Biochemist: A methionine sits in a target loop at this site, with aspartates nearby. The target is a putative nucleotidyltransferase from Ignavibacterium album, and the binder is a nanobody, both numbered sequentially along the chain.

Target: MITNETLNIIIKEVELLSREIFRDNLEKVILFGSYARGDFDSESDIDVAVLLNLEEAALNNYFDEISQVSTDLSLKYGIMISILLVSNKTFYTYKDVLPFYKNFIKEGKVYYGRS

Starting binder: QVQLVESGGGSVQAGGSLRLSCAASGSTFGIKLTGWYRQAPGKQRELVAAISSNGPTSYADFVKGRFTISRDNAKNTVYLQMNSLKPEDTAVYYCKAKKFTVEGGPRWLSYWGQGTQVTVSS

Here is the predicted structure of the unmutated complex.
């Protein structure tokens, strides 16, 4: 199990790498899932969402880079780190409709935000 | 949903090689990340190697240069080639897959295999 200090370091690394990849398109970095809820165990993954000012279709252009970040950080810290790319427009379209987005609003912890 | 079955474990002398397989069946579309973990008695499970569905790989420092993770998409199978095995590599090896799904909203699902024993004698 990782400490809160290590968790914060991991999410900061995701933020810094995301700022390098996405530049002005990076809107937010949000911790979600069991680590955000506080019900994680020794086999839980770290789930991080990266909200972007990009259209949903454009997200495919970044999957290779994000996949490499995910695998590298996972091995560096010995825990699977899953990175979810989210179109900001798509998120706000569905935030009151789909259960994942509703729960995401309730439990997500914002670690980086532009405004 | 997704079932993962490990195979290829066994006993080998130090310096030897084994190839582990992790075969995925069921609703395998959307698996984006697969990793091999190992757990020695009395120790925590530790991540050994990972591969993304689009190719990128990474390895723990303690296995770099000795282990290779690879994927055969036609067989829905991920492999761990373990060379130059040492007694400290003795453990149960598990595969874990992360599946991205949009059913009920976008999210990650995790699946574990049952594990396969690897024993390396000196």
């Amino acid at each position: 199990m990782i400490t809160n200090e290590t968790l914060n370091i991991i999410i900061k690394e995701v933020e810094l790498l995301s700022r390098e990849i996405f530049r002005d398109n990076l809107e937010k970095v949000i911790l979600f899932g069991s680590y955000a809820r506080g019900d994680f165990d020794s086999e839980s993954d770290i789930d991080v969402a990266v909200l972007l000012n990009l259209e949903e279709a454009a997200l495919n252009n970044y999957f290779d880079e994000i996949s490499q970040v995910s695998t590298d950080l996972s091995l560096k810290y010995g825990i699977m780190i899953s990175i979810l790319l989210v179109s900001n427009k798509t998120f706000y379209t569905y935030k009151d409709v789909l259960p994942f987005y509703k729960n995401f609003i309730k439990e997500g912890k914002v670690y980086y935000g532009r405004s | 949903q997704v079932q993962l079955v490990e195979s290829g474990g066994g006993s080998v002398q130090a310096g030897g090689s084994l190839r582990l397989s992790c075969a995925a069946s069921g609703s395998t579309f959307g698996i984006k990340l697969t990793g091999w973990y190992r757990q020695a008695p009395g120790k925590q499970r530790e991540l050994v190697a990972a591969i993304s569905s689009n190719g990128p790989t990474s390895y723990a420092d303690f296995v770099k240069g000795r282990f290779t993770i690879s994927r055969d998409n036609a067989k829905n199978t991920v492999y761990l080639q373990m060379n130059s095995l040492k007694p400290e590599d003795t453990a149960v090896y598990y595969c874990k897959a992360k599946k991205f799904t949009v059913e009920g909203g976008p999210r990650w699902l995790s699946y574990w295999g049952q594990g396969t024993q690897v024993t390396v004698s000196s």

Structural biologist: That is target M80, near D45 and D47. Every structure and binding outcome here is computed by a model rather than measured.

Biochemist: The first trial is Y59W+R107V. In the binder's CDR2, Y59 grazes target L75, while R107 in CDR3 has no steady contact. Does this render the binder less effective?

Structural biologist: Yes, less effective in the prediction, so the starting binder remains the parent sequence. W59 still grazes L75 and V107 finds no partner, which leaves the decline unexplained.

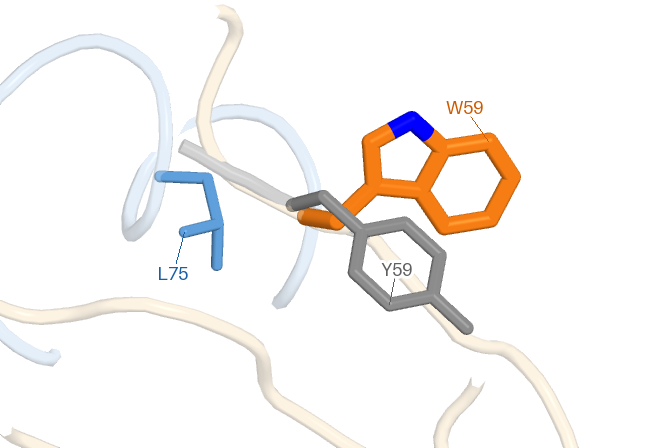
Y59W beside target L75, with the old side chain gray, the new one orange and target residues blue. The close-ups each come from a single predicted structure, whose polar contacts are dashed; the text follows the consensus of the predictions, so the two can differ.

Biochemist: Binder K96, in CDR3, forms a salt bridge with target D45, hydrogen-bonds to the E43 backbone and rests against M80. Is binding lost with K96R?

Structural biologist: Yes, predicted binding declines. Arginine keeps only the salt bridge, and the pose shifts, gaining contacts with target F63 and I83 but losing others at M80, G78 and S67. Its broader tip probably fits poorly despite the matching charge.

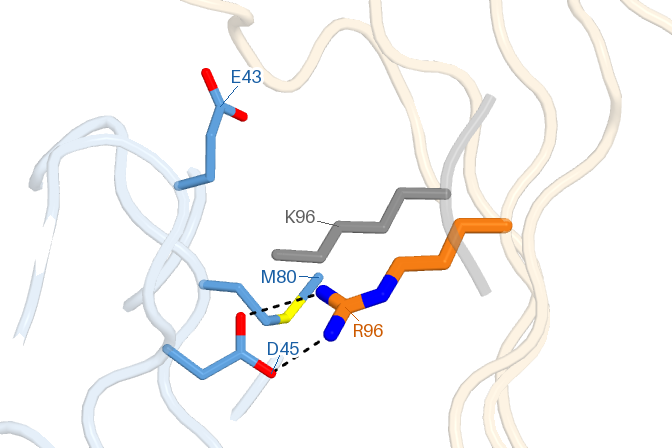
K96R with target E43, D45 and M80.

Biochemist: In CDR2, S52 lightly touches target S67 and T71. Would S52V be expected to bind less well than the parent sequence?

Structural biologist: Yes, weaker binding is predicted. Valine packs against S67, but binder N54 and P56 lose their hold on that residue. Although new hydrogen bonds appear elsewhere, the branched side chain seems to crowd its neighbors.

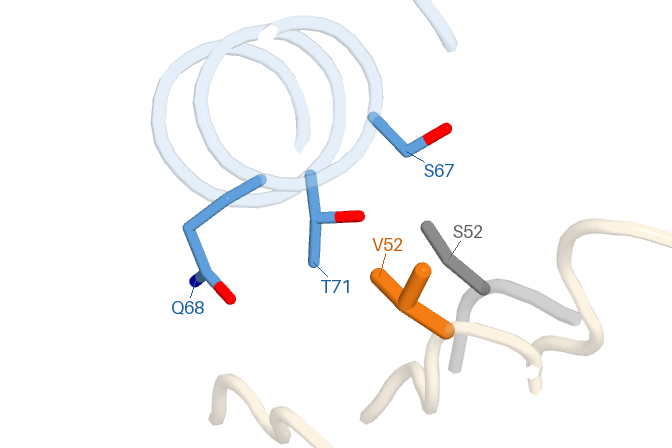
S52V with target S67, Q68 and T71.

Biochemist: Also in CDR2, A50 brushes target T71 and L75, and P56 lies against S67 and Q68. Does A50T+P56E reduce binding?

Structural biologist: Yes, the model has it falling sharply. T50 only brushes T71, E56 has no steady contact, and the pose moves. Glutamate may be unwelcome near a helix bearing target D64 and D72, though either substitution could be responsible.

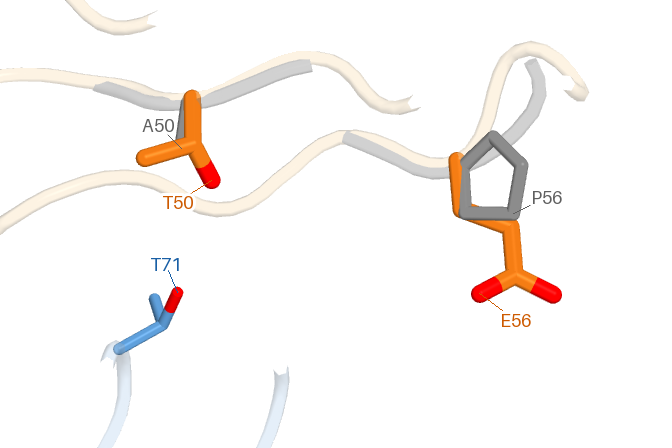
A50T+P56E near target T71, with the old binder laid onto the new pose.

Biochemist: In CDR3, K98 forms salt bridges with target D45 and D47, hydrogen-bonds to S82 and packs against M80. P106 rests on target F100. Is K98R+P106M predicted to bind more weakly, or more strongly?

Structural biologist: More strongly, the model suggests, and this becomes the parent sequence. R98 keeps the lysine's contacts. M106 reaches target L84, F100, Y101 and F104, with backbone hydrogen bonds to F100 and N103. A flexible, nonpolar side chain filling that aromatic patch is a plausible cause, but the substitutions aren't tested separately.

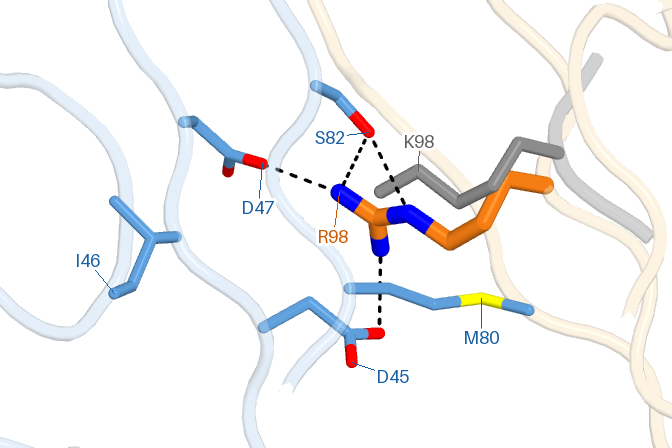
K98R with target D45, I46, D47, M80 and S82.

Biochemist: T34 in CDR1 just touches target M80, and S53 in CDR2 just touches F63. Does T34N+S53G make the binder less effective?

Structural biologist: Yes, far less effective by prediction, and the model cannot place it with confidence. Such light contacts don't explain that; perhaps one or both residues support the binder's own loops.

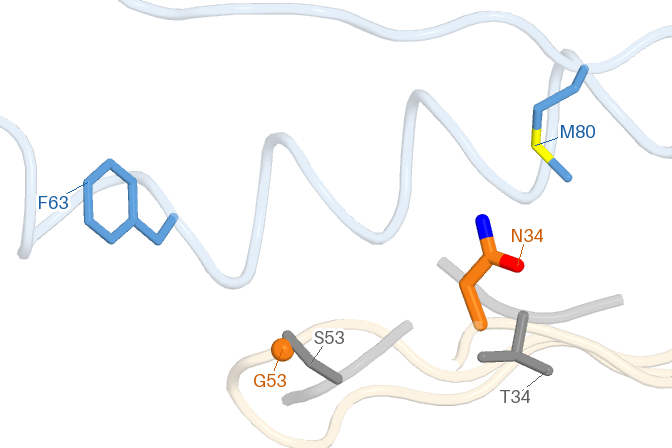
T34N+S53G with target F63 and M80.

Biochemist: Binder S52 now hydrogen-bonds to the backbone of target S67, and R98 bridges D45 and D47. Is binding lost with S52A+R98H?

Structural biologist: Yes, predicted binding declines steeply. Alanine has no hydroxyl for that bond. H98 hydrogen-bonds to D45 and S82 and still meets M80, but the salt bridges disappear, as one expects of a shorter, mostly neutral side chain. Both losses may contribute.

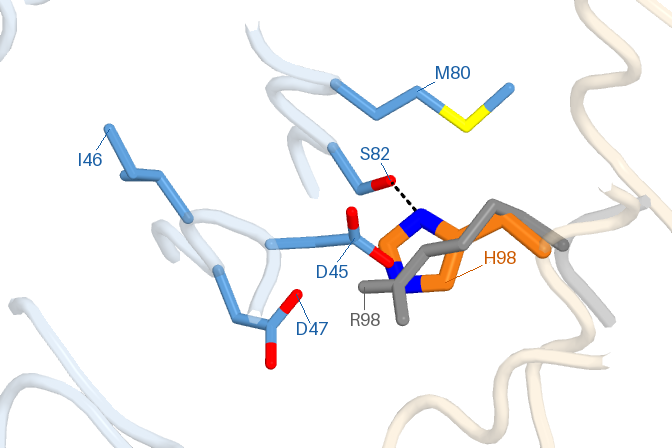
R98H with target D45, I46, D47, M80 and S82.

Biochemist: R98N on its own replaces that same partner of the target's aspartates. Would it be expected to bind less well than the parent sequence?

Structural biologist: Yes, much weaker binding is predicted. N98 retains only the packing against M80, and binder M106 loses its backbone bond to target F100. This isolates position 98, which apparently needs reach and positive charge.

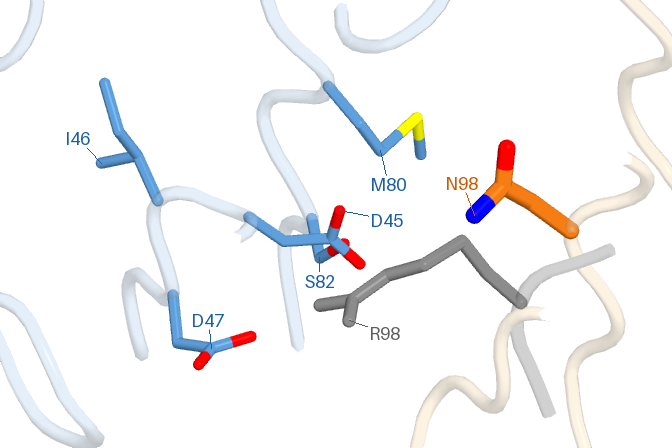
R98N with target D45, I46, D47, M80 and S82.

Biochemist: T28 in CDR1 has no steady contact, and binder R107 skims target N103. Does T28V+R107Q reduce binding?

Structural biologist: No, predicted binding holds, and the parent sequence stays. Neither new residue engages the target steadily, so there is probably little to gain or lose.

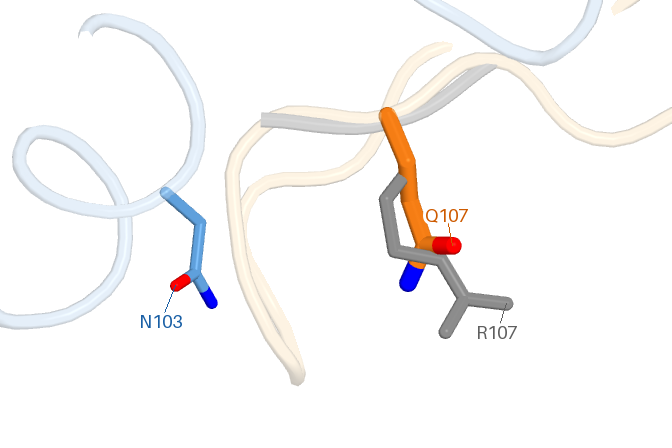
R107Q near target N103.

Biochemist: L33 in CDR1 packs against target M80. S58 in CDR2 nestles against T71 and L75 and hydrogen-bonds to D72. Is L33K+S58R predicted to bind more weakly, or more strongly?

Structural biologist: Far more weakly, most likely, with no reliable pose computed. Lysine would put charge against a nonpolar methionine, and arginine may overfill the serine's space. Either could account for it.

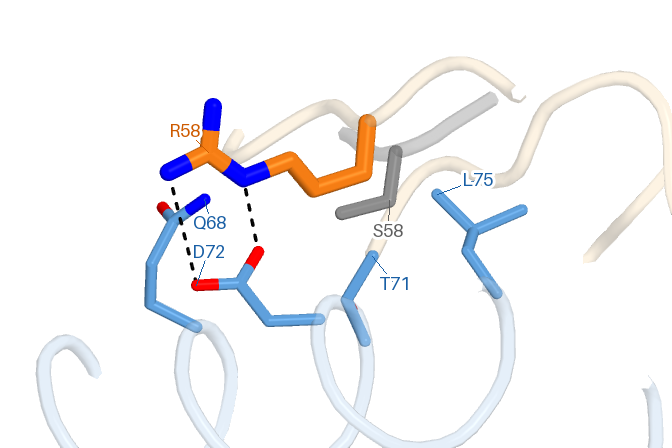
S58R with target Q68, T71, D72 and L75.

Biochemist: S52M+R98Q replaces the binder's partners for the target S67 backbone and for D45 and D47. Does it render the binder less effective?

Structural biologist: Yes, much less effective in the model, which finds no convincing placement. Glutamine cannot form salt bridges, and methionine may crowd the target helix, as valine seems to.

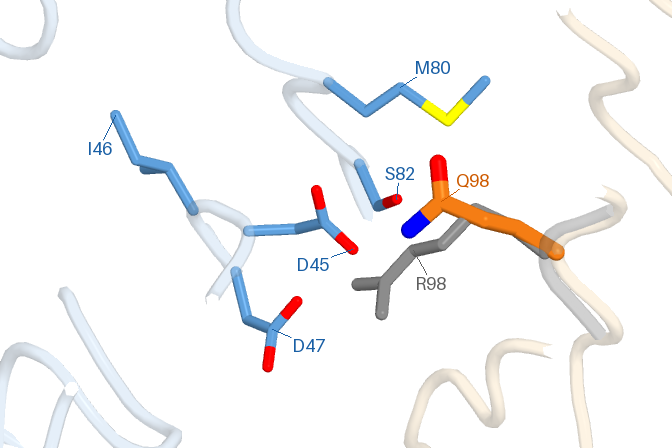
R98Q with target D45, I46, D47, M80 and S82, the variant laid onto the earlier design's pose.

Biochemist: W108 in CDR3 packs against target F32, D47 and S82. Is binding lost with W108F?

Structural biologist: No, a gain is predicted, and this is the new parent sequence. F108 touches the same residues, so the contacts don't reveal why. The smaller ring may simply settle more comfortably there.

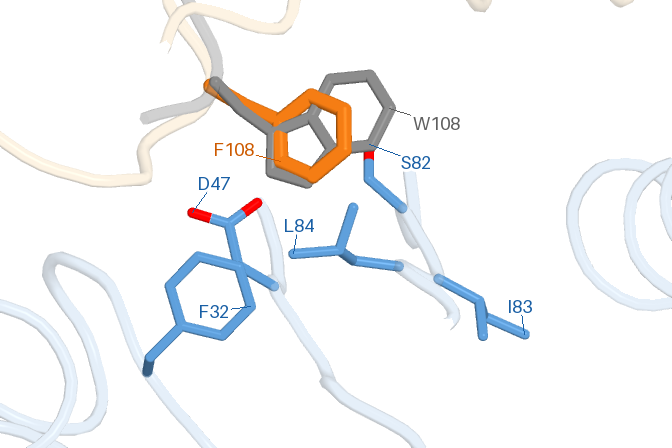
W108F with target F32, D47, S82, I83 and L84.

Biochemist: T57 in CDR2 hydrogen-bonds through its backbone to target Q68, and binder R107 now grazes F32. Would T57H+R107M be expected to bind less well?

Structural biologist: No, better binding is predicted, and both substitutions join the parent sequence. The new residues keep those contacts, while binder P56 gains packing against target D64 and S52 loses its bond to S67. CDR2 may settle differently, but the cause is unclear, and neither substitution can take the credit alone.

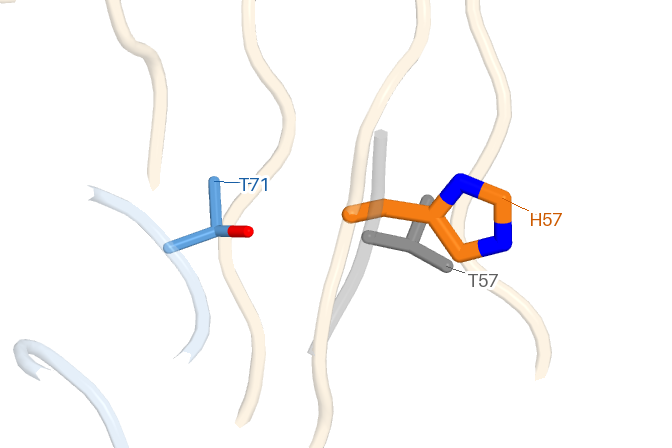
T57H near target T71.

Biochemist: G105 in CDR3 lightly touches target F100 and N103. Does G105A reduce binding?

Structural biologist: No, computed binding holds, and glycine stays. Alanine makes the same faint contacts, so the methyl group seems tolerated but adds little.

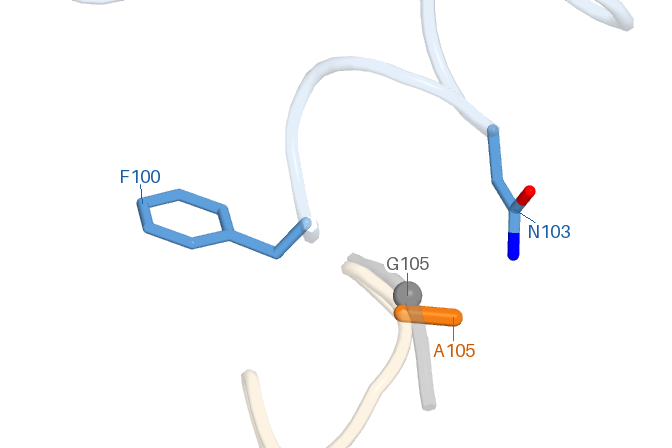
G105A with target F100 and N103.

Biochemist: Binder R98 still engages target D45, D47, M80 and S82. Is R98Y predicted to bind more weakly than the parent sequence, or more strongly?

Structural biologist: More weakly, by the prediction. Tyrosine hydrogen-bonds to D45 and packs against D45 and M80, but loses D47 and S82, and binder S110 lets go of D45. New packing by binder L33 and A50 apparently cannot replace the salt bridges.

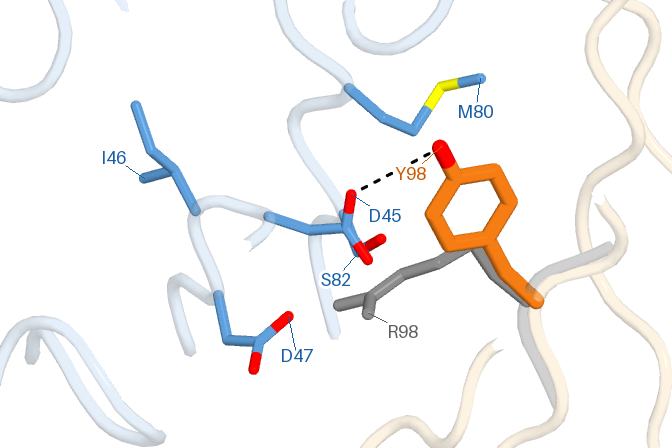
R98Y with target D45, I46, D47, M80 and S82.

Biochemist: T34D+R98H changes the binder threonine that brushes target M80 and the arginine that pairs with D45 and D47. Does it leave the binder less effective?

Structural biologist: Yes, a large loss is predicted, with no trustworthy pose. Removing positive charge and adding negative charge near an acidic patch is a likely reason, though I can't apportion the effect.

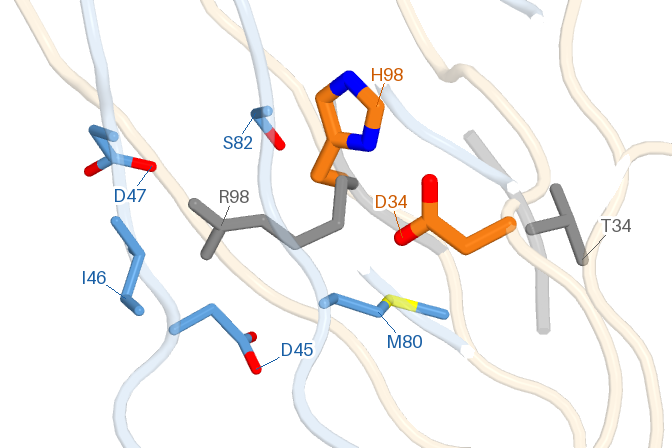
T34D+R98H with target D45, I46, D47, M80 and S82, the variant laid onto the earlier design's pose.

Biochemist: Binder Y59 still only grazes target L75. Is binding lost with Y59F?

Structural biologist: No, it's preserved in the prediction, and the parent sequence is unchanged. F59 grazes L75 too, suggesting that the hydroxyl contributes little.

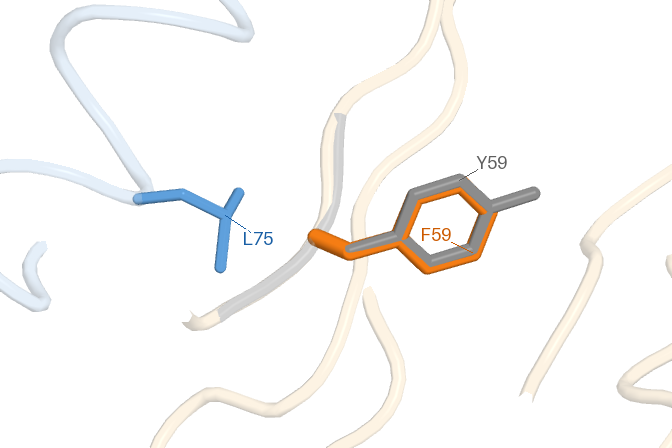
Y59F beside target L75.

Biochemist: V102 in CDR3 rests against target F100. Would V102N be expected to bind less well?

Structural biologist: No, comparable binding is predicted, so valine stays. Asparagine keeps that contact, while the binder's own F100 meets target F100 and binder M106 reaches F32. The position seems to accept a polar residue.

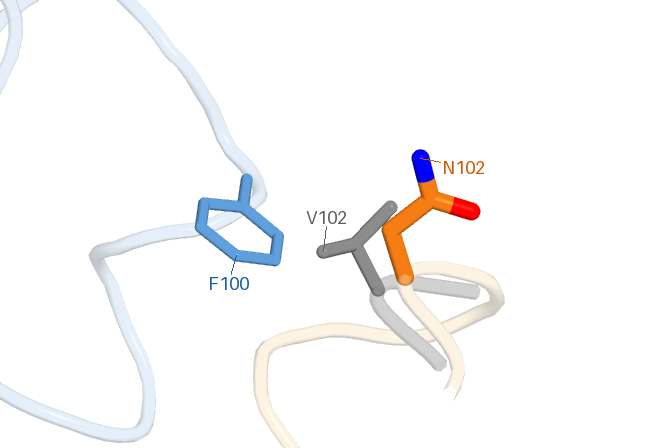
V102N against target F100.

Biochemist: In CDR3, G104 has no steady contact, and G105 skims target F100 and N103. Does G104L+G105K reduce binding?

Structural biologist: No, predicted binding holds, and the glycines stay. L104 brushes target P99 and F100. K105 packs against N103 and forms a salt bridge with target E107, but also approaches target R37, so attraction and repulsion may cancel.

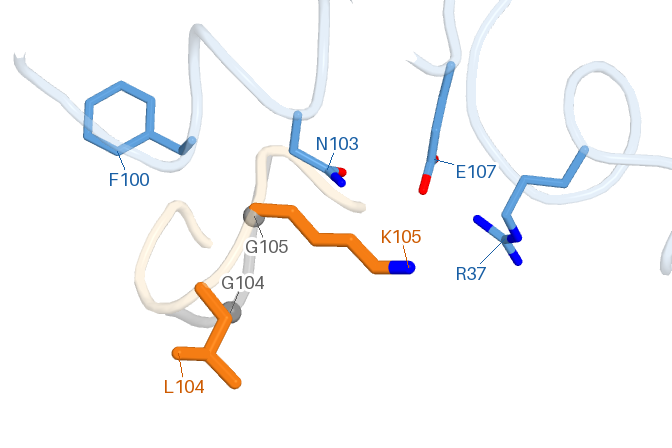
G104L+G105K with target R37, F100, N103 and E107.

Biochemist: Which design comes out best overall?

Structural biologist: The one carrying T57H+K98R+P106M+R107M+W108F. It is predicted to bind far better than the starting binder, with a confidently modelled interface.

Final binder: QVQLVESGGGSVQAGGSLRLSCAASGSTFGIKLTGWYRQAPGKQRELVAAISSNGPHSYADFVKGRFTISRDNAKNTVYLQMNSLKPEDTAVYYCKARKFTVEGGMMFLSYWGQGTQVTVSS

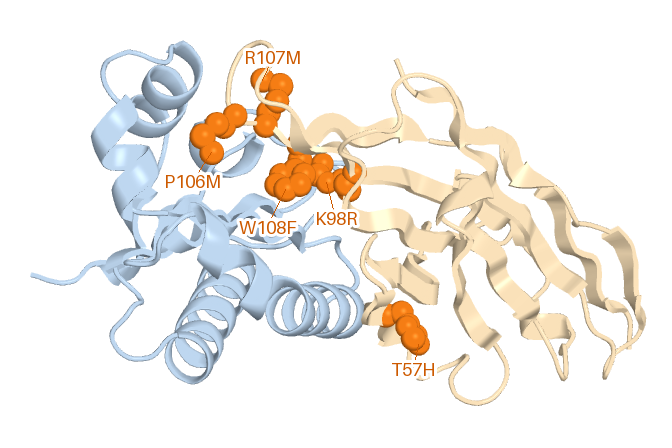
The final complex, with the target pale blue, the binder pale orange and side chains that differ from the start as orange spheres.

Biochemist: So what does this target want from a binder?

Structural biologist: The predictions favor long, positive side chains at target D45 and D47: lysine at binder position 96, and arginine at 98, where the starting lysine makes the same contacts. They favor phenylalanine over tryptophan at 108, against target F32, and probably methionine at 106, against L84, F100, Y101 and F104.

In the best model, binder L33, Y37 and L47 give target M80 nonpolar company, while the compact N54, P56 and S58 pack or hydrogen-bond along the helix running from target F63 to L75. Binder positions 102, 104 and 105 appear tolerant.

The predictions argue against neutral residues at 98, arginine at 96 and extra bulk at 52. Less certainly, because those substitutions come in pairs, they discourage added charge at 33, 34, 56 and 58.